Biochemist: The target is the N-terminal domain-containing protein of the lysozyme inhibitor LprI type from Hyphomicrobiaceae: MIKMFYARSVIRPTAVAVLLALSTSAMTVSSAQAASHPSFNCRYADHITEYAICSSYWLGKLDRRMAYWFRKSMIRARHFGYARQERHEQRAWLRQRKACGGYKKCIARKYRQRIRILRNRATHV

The starting nanobody, numbered sequentially along its chain, is: EVQLVESGGGLVQPGGSLRLSCVGSGRTDRIDDMGWYRQAPGQEPEFLARIFGTDKTFYADSVKGRFTISRDLAKSTVYLQMDYLKPEDTAVYYCNADLNDKFADAWGQGTQVTVSS

In silico complex, binder last:
Amino acid sequence: MIKMFYARSVIRPTAVAVLLALSTSAMTVSSAQAASHPSFNCRYADHITEYAICSSYWLGKLDRRMAYWFRKSMIRARHFGYARQERHEQRAWLRQRKACGGYKKCIARKYRQRIRILRNRATHV
Amino acid sequence: EVQLVESGGGLVQPGGSLRLSCVGSGRTDRIDDMGWYRQAPGQEPEFLARIFGTDKTFYADSVKGRFTISRDLAKSTVYLQMDYLKPEDTAVYYCNADLNDKFADAWGQGTQVTVSS
Repeated sequence: MIKMFYARSVIRPTAVAVLLALSTSAMTVSSAQAASHPSFNCRYADHITEYAICSSYWLGKLDRRMAYWFRKSMIRARHFGYARQERHEQRAWLRQRKACGGYKKCIARKYRQRIRILRNRATHV
Repeated sequence: EVQLVESGGGLVQPGGSLRLSCVGSGRTDRIDDMGWYRQAPGQEPEFLARIFGTDKTFYADSVKGRFTISRDLAKSTVYLQMDYLKPEDTAVYYCNADLNDKFADAWGQGTQVTVSS
């Protein structure tokens, strides 16, 4: 289960009744919390690694960036005939990410390394 | 800044129990999920357990069923109850807290646990 907390401060005008002056004080109740929106369905995040990604706005962002570059690299891989190899490497990388367990620094480092590889392949023959 | 201090380590006989505590101080409002690791001499650090919120827990297979993680949010404290201790549980035990700030984290200095006759 993903725990999404959404909280925002709301500034509210407060009218102070004075015959010639109407002043409002806006109270901001900020409760904004950006939810993690990775490319996978967090409802099925049973392993500690996926749970950690689903609980972190920043890891969710990294996952979406990795997924974007994976899609771009797959377009080229299908065109040039190495799609099976690219999918195999992606599955191997997912196991490396899983080996981080719930340690968010490790997970983030794996994402950054993978994004560099995928971006280079997507923009290079 | 956040500081973490472990306590509760010591010498115990095989089959015995210990309860470790890790108390956070400083900017404890930054503390998110917390967990326990251990390292024996000459070995790689090993993940043991982690708790998200007050009730979502994960355990390494090597300690599942014997170790229990829990926390008291009001005290900024995480606990590790260790039961049925074995000589191979001998290690320095470390507490870790995610600070929920672009992957910042904090580590305790460690507490020694020795399981021996």

Structural biologist: All structures and binding effects here are computed predictions, not experimental measurements.

Biochemist: What do D32F, R50Y, F52I and F103Y do together?

Structural biologist: They are expected to hurt badly, leaving no reliable pose. In the starting nanobody, Arg50 and Phe52 of CDR2 cover the target's Ile48, Tyr51 and Ala52, while Phe103 of CDR3 lies against its Trp58, Leu59 and Leu62. Both patches change at once, so no single substitution takes the blame.

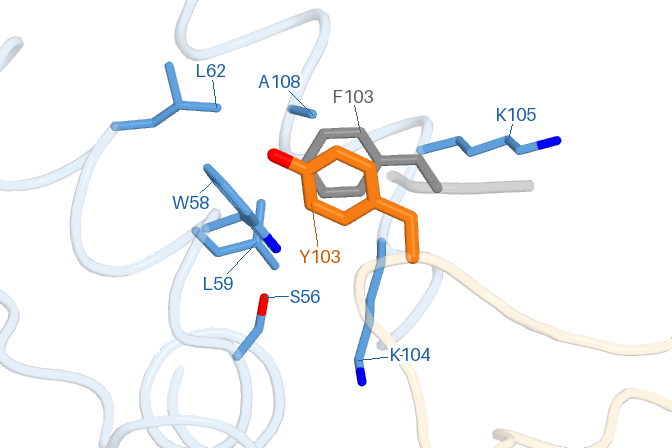
F103Y near target Trp58, Leu59 and Leu62, with the old side chain gray, the new orange and the target blue. In every panel, a dashed line is a polar contact in that particular model; the text follows the consensus of the predictions, so the two can differ.

Biochemist: And K102R, in CDR3?

Structural biologist: It is expected to make no real difference. Arginine rests against the target's Trp58 as lysine does, and both are long and positively charged.

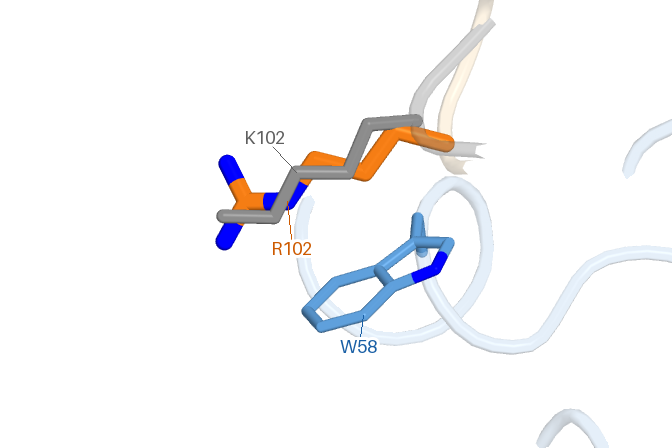
K102R beside target Trp58.

Biochemist: Suppose D101E accompanies K102R.

Structural biologist: The expected effect is again neutral. The pose moves, but neither acid at binder position 101 holds a lasting contact, and Arg102 stays on the target's Trp58.

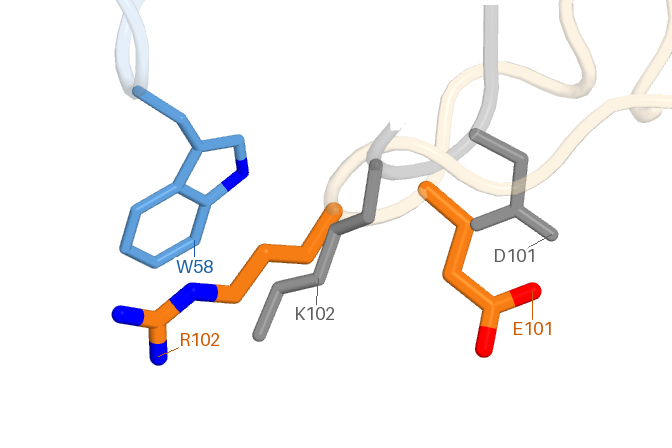
K102R and D101E with target Trp58.

Biochemist: What about D33S with K102L?

Structural biologist: That pair is expected to hurt severely. In CDR1, Ser33 loses aspartate's salt bridge to the target's Lys104, and binder Asp98 loses its own too. Leu102 leaves the target's Trp58. A new hydrogen bond from binder Asp101 to target Ser56 apparently cannot compensate.

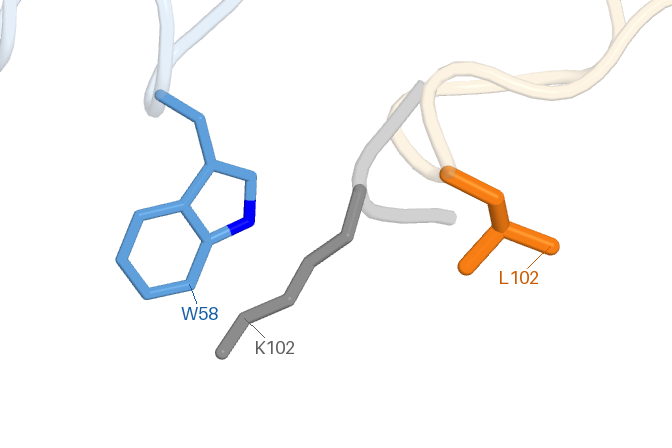
K102L and target Trp58.

Biochemist: How does F58L with F103E fare?

Structural biologist: Expect it to hurt greatly, with no trustworthy pose. The binder's Phe58, in CDR2, lies against the target's His47, Ile48 and Tyr51. Removing that ring while putting a charge beside the target's leucines probably disrupts both hydrophobic patches.

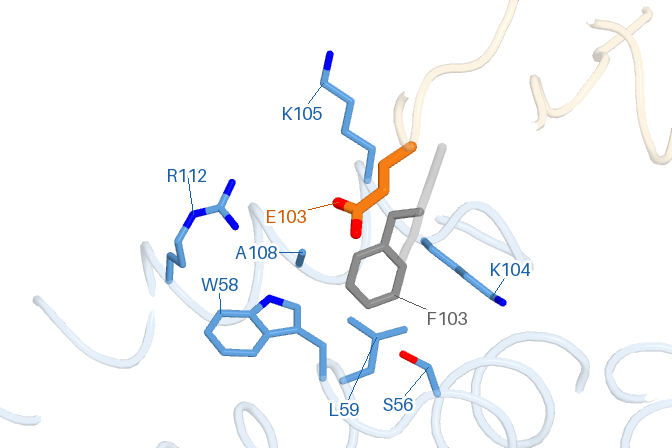
F103E near target Trp58, Leu59 and Ala108.

Biochemist: And D98G with D105E?

Structural biologist: These CDR3 substitutions are expected to hurt heavily. Binder Asp98 and Asp105 form salt bridges with target Lys104 and Lys105, respectively. The variant loses both and settles elsewhere, with its Glu105 against the target's His79 and Phe80. Keeping one negative charge is not enough here.

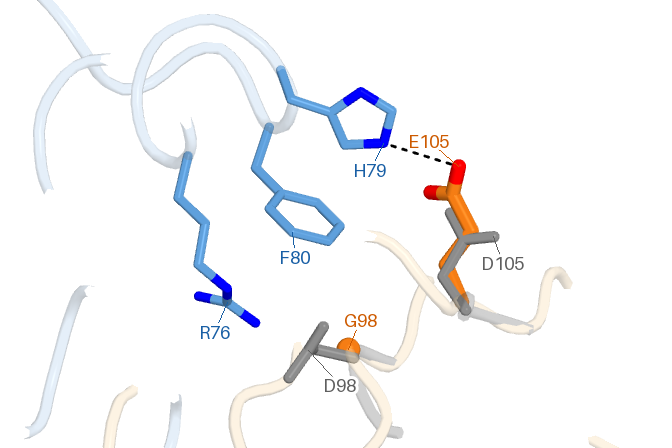
D105E and D98G near target Arg76, His79 and Phe80, with the old binder laid onto the new pose.

Biochemist: What does D105I do alone?

Structural biologist: It is expected to hurt. Isoleucine cannot make aspartate's hydrogen bond to target Tyr103 or its salt bridge to Lys105, and only grazes the tyrosine. The pose shifts, and binder Phe103 loses target Leu62, suggesting that the acid also helps position CDR3.

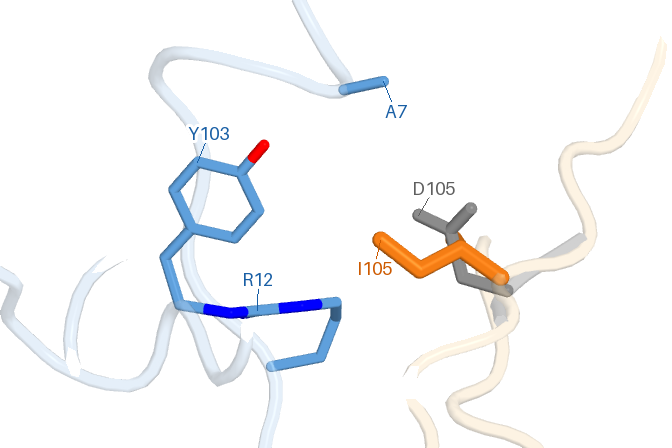
D105I near target Tyr103, with the old binder laid onto the new pose.

Biochemist: And F58D?

Structural biologist: This one substitution is expected to hurt a great deal, and no dependable pose emerges. A small, charged aspartate probably cannot replace the broad ring covering the target's His47, Ile48 and Tyr51.

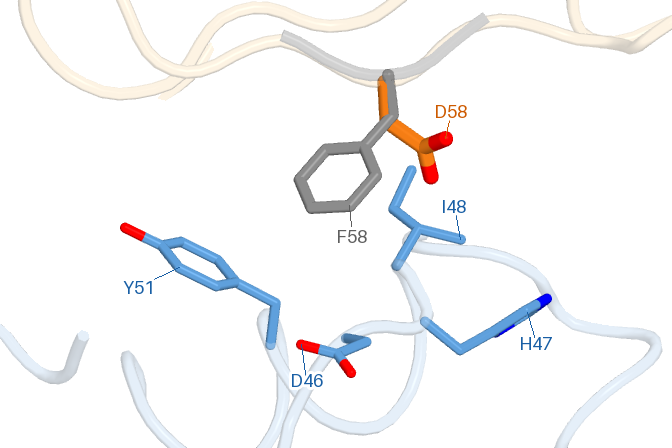
F58D near target His47, Ile48 and Tyr51, laid onto the earlier pose.

Biochemist: What happens with T54S and K102R?

Structural biologist: The pair is expected to help, and becomes the working design. In CDR2, Ser54 hydrogen-bonds to the target's Tyr51, where threonine has no stable contact. Arg102 keeps the contact with target Trp58. Since K102R alone is neutral, serine is the likelier cause, perhaps because its hydroxyl orients more freely.

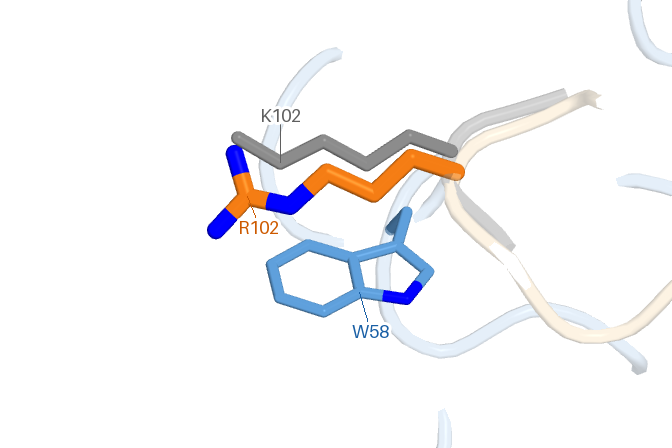
K102R beside target Trp58, with the old binder laid onto the new pose.

Biochemist: From there, what about F52Y, S54K, N100G and D101N?

Structural biologist: They are expected to hurt sharply, with no credible pose. Lys54 removes the serine that bonds to the target's Tyr51, and Tyr52 adds a hydroxyl to a ring already fitted against target Ile48, Tyr51, Ala52 and Ser55. The two CDR3 positions have little contact, but cannot be ruled out.

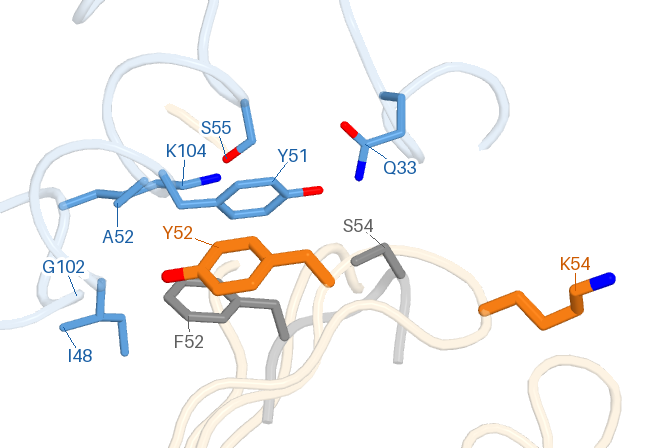
F52Y and S54K near target Ile48, Tyr51, Ala52 and Ser55.

Biochemist: And R30S, D98N, D101E and A104G?

Structural biologist: These are expected to help, and all four enter the working design. Asn98 trades aspartate's salt bridge with target Lys104 for hydrogen bonds to the backbone of Gly102 and Lys104; an amide can both donate and accept them. The pose shifts, and binder Arg50 gains contact with target Ile48. The other three positions make no persistent contact, but nothing isolates Asn98 as the cause.

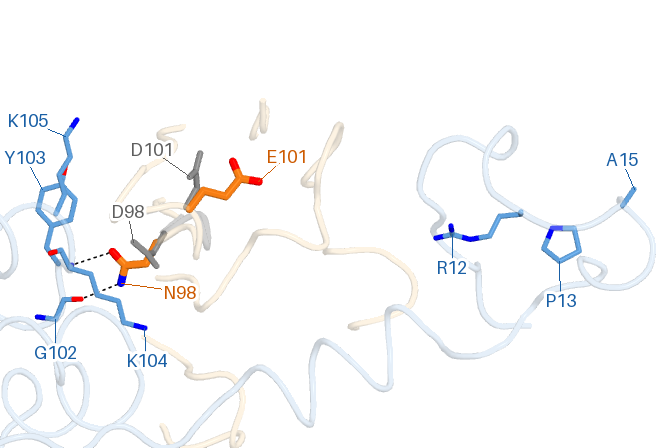
D98N and D101E with target Gly102, Tyr103 and Lys104.

Biochemist: How about D32S, F58M, N98Y and D105V?

Structural biologist: That variant is expected to hurt considerably. It loses the salt bridges from binder Asp32 and Asp105 to target Lys104 and Lys105, along with Asn98's backbone bonds and Phe58's ring. The nanobody relocates toward the target's Phe80, Tyr82 and His124, plausibly because so many anchors go together.

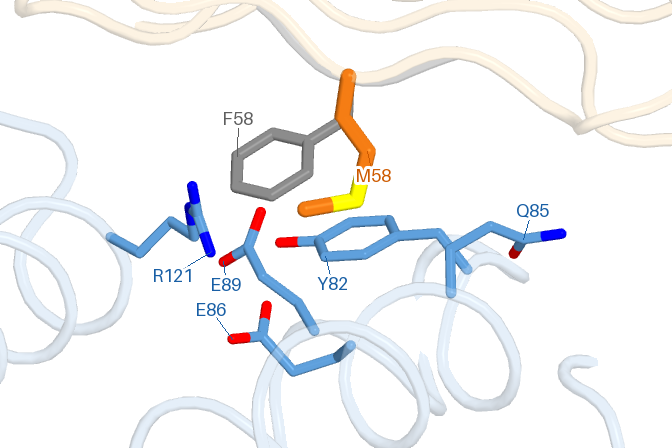
F58M near target Tyr82, Gln85 and Glu86, with the old binder laid onto the new pose.

Biochemist: What of D32Q, N96I, F103V and D105W?

Structural biologist: They are expected to hurt badly, and the pose is unresolved. Two acids that pair with the target's lysines disappear, and valine is probably too small to span its Trp58, Leu59, Leu62 and Ala108 as phenylalanine does.

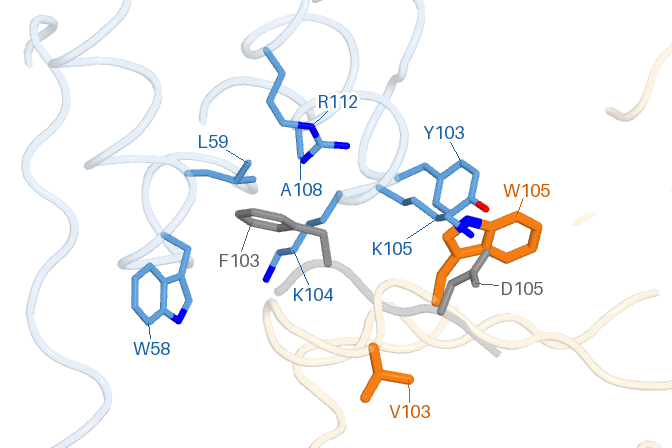
F103V and D105W near target Trp58, Leu59 and Tyr103, laid onto the earlier pose.

Biochemist: And D33E, N100H, R102Q and F103N?

Structural biologist: Expect these to hurt severely too, without a convincing pose. Asn103 offers a small polar group to the target's hydrophobic patch, and the longer Glu33 may misplace the charge that meets target Lys104. Binder positions 100 and 102 only brush target Trp58 beforehand, so seem less likely causes.

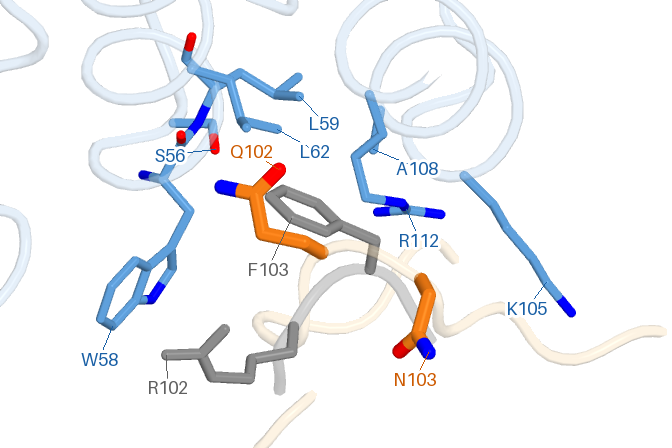
F103N and R102Q near target Trp58, Leu59 and Leu62, laid onto the earlier pose.

Biochemist: What about F52Y, D55S, N98D and R102K?

Structural biologist: The combination is expected to hurt greatly, yielding no reliable pose. Asp98 and Lys102 restore starting residues, giving up the amide that bonds to the target's backbone, and binder Asp55 has no lasting contact to lose. Tyr52 may crowd the target's Tyr51 and Ala52, but it never appears alone.

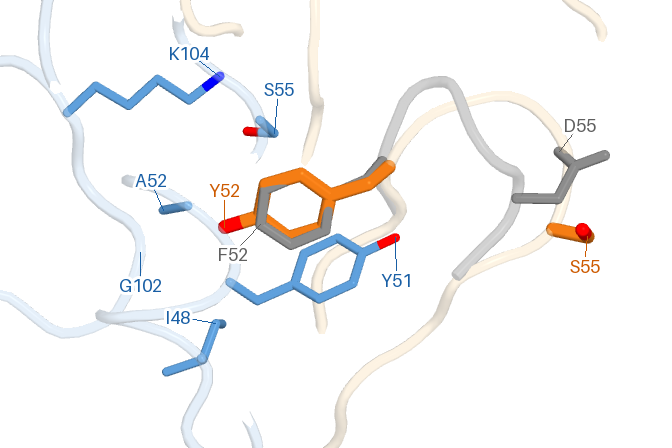
F52Y and D55S near target Ile48, Tyr51 and Ala52, laid onto the earlier pose.

Biochemist: And F52P by itself?

Structural biologist: It is expected to help, and joins the working design. Proline keeps contact with the target's Ile48 and Tyr51 but loses Ala52, and binder Lys56 leaves Tyr51 as the pose shifts. Those losses don't explain the gain; perhaps the compact ring stiffens CDR2 or lets it sit better.

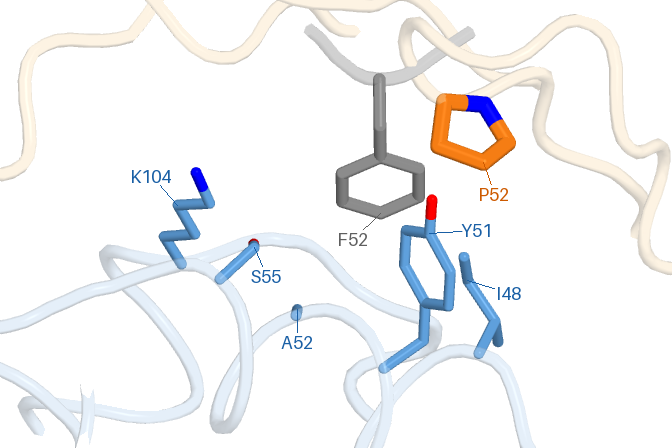
F52P beside target Ile48, Tyr51 and Ala52.

Biochemist: How do R50H and F103E fare?

Structural biologist: They are expected to hurt heavily. His50 still touches target Ile48 and Gly102 but loses arginine's hydrogen bond to the Gly101 backbone, as does binder Tyr37. Glu103 gains a salt bridge to target Arg112 yet abandons Trp58, Leu59 and Leu62. One ion pair seems poor compensation for that hydrophobic contact.

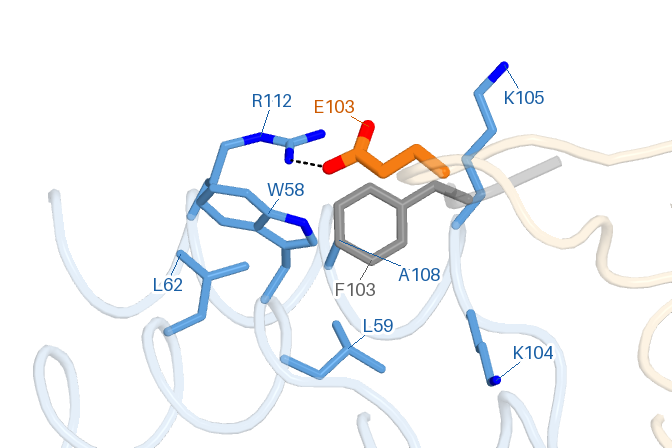
F103E near target Trp58, Leu59, Leu62 and Arg112.

Biochemist: And R102I?

Structural biologist: No appreciable change is expected, so arginine stays. Isoleucine also lies against the target's Trp58, suggesting that this contact does not need a positive charge.

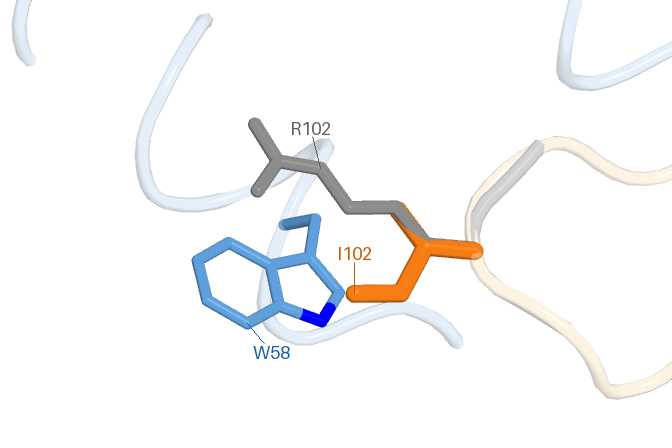
R102I beside target Trp58, with the old binder laid onto the new pose.

Biochemist: Which design comes out best overall?

Structural biologist: The working design with R30S, F52P, T54S, D98N, D101E, K102R and A104G has a confidently modelled interface and is predicted to do far better than the start: EVQLVESGGGLVQPGGSLRLSCVGSGRTDSIDDMGWYRQAPGQEPEFLARIPGSDKTFYADSVKGRFTISRDLAKSTVYLQMDYLKPEDTAVYYCNANLNERFGDAWGQGTQVTVSS

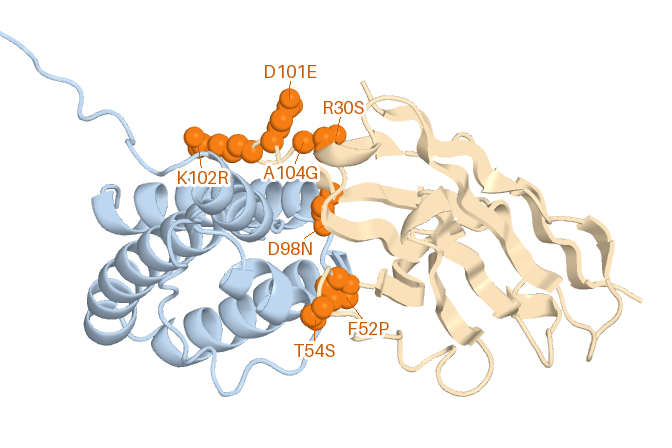
The final complex, with the target pale blue, the binder pale orange and the changed side chains as orange spheres.

Biochemist: What does this target want from a binder?

Structural biologist: The predictions favor covering two hydrophobic patches. Binder Phe58 and a compact Pro52, supported by framework Phe47, cover the one around target Ile48 and Tyr51. Binder Phe103 covers Trp58, Leu59 and Leu62, though it is never substituted alone.

Between the patches, the target's stretch from Cys100 to Lys105 favors polar partners. Binder Tyr37, Arg50 and Asn98 bond to its backbone, Asp105 and Trp107 bond to its Tyr103, and Asp105 pairs with its Lys105. Ser54 appears useful along the way, though its hydrogen bond is absent from the final model. Binder position 102 tolerates lysine, arginine or isoleucine.

The predictions argue against small or charged replacements for binder Phe58 and Phe103, a hydrophobic residue at 105, and removing several polar anchors at once.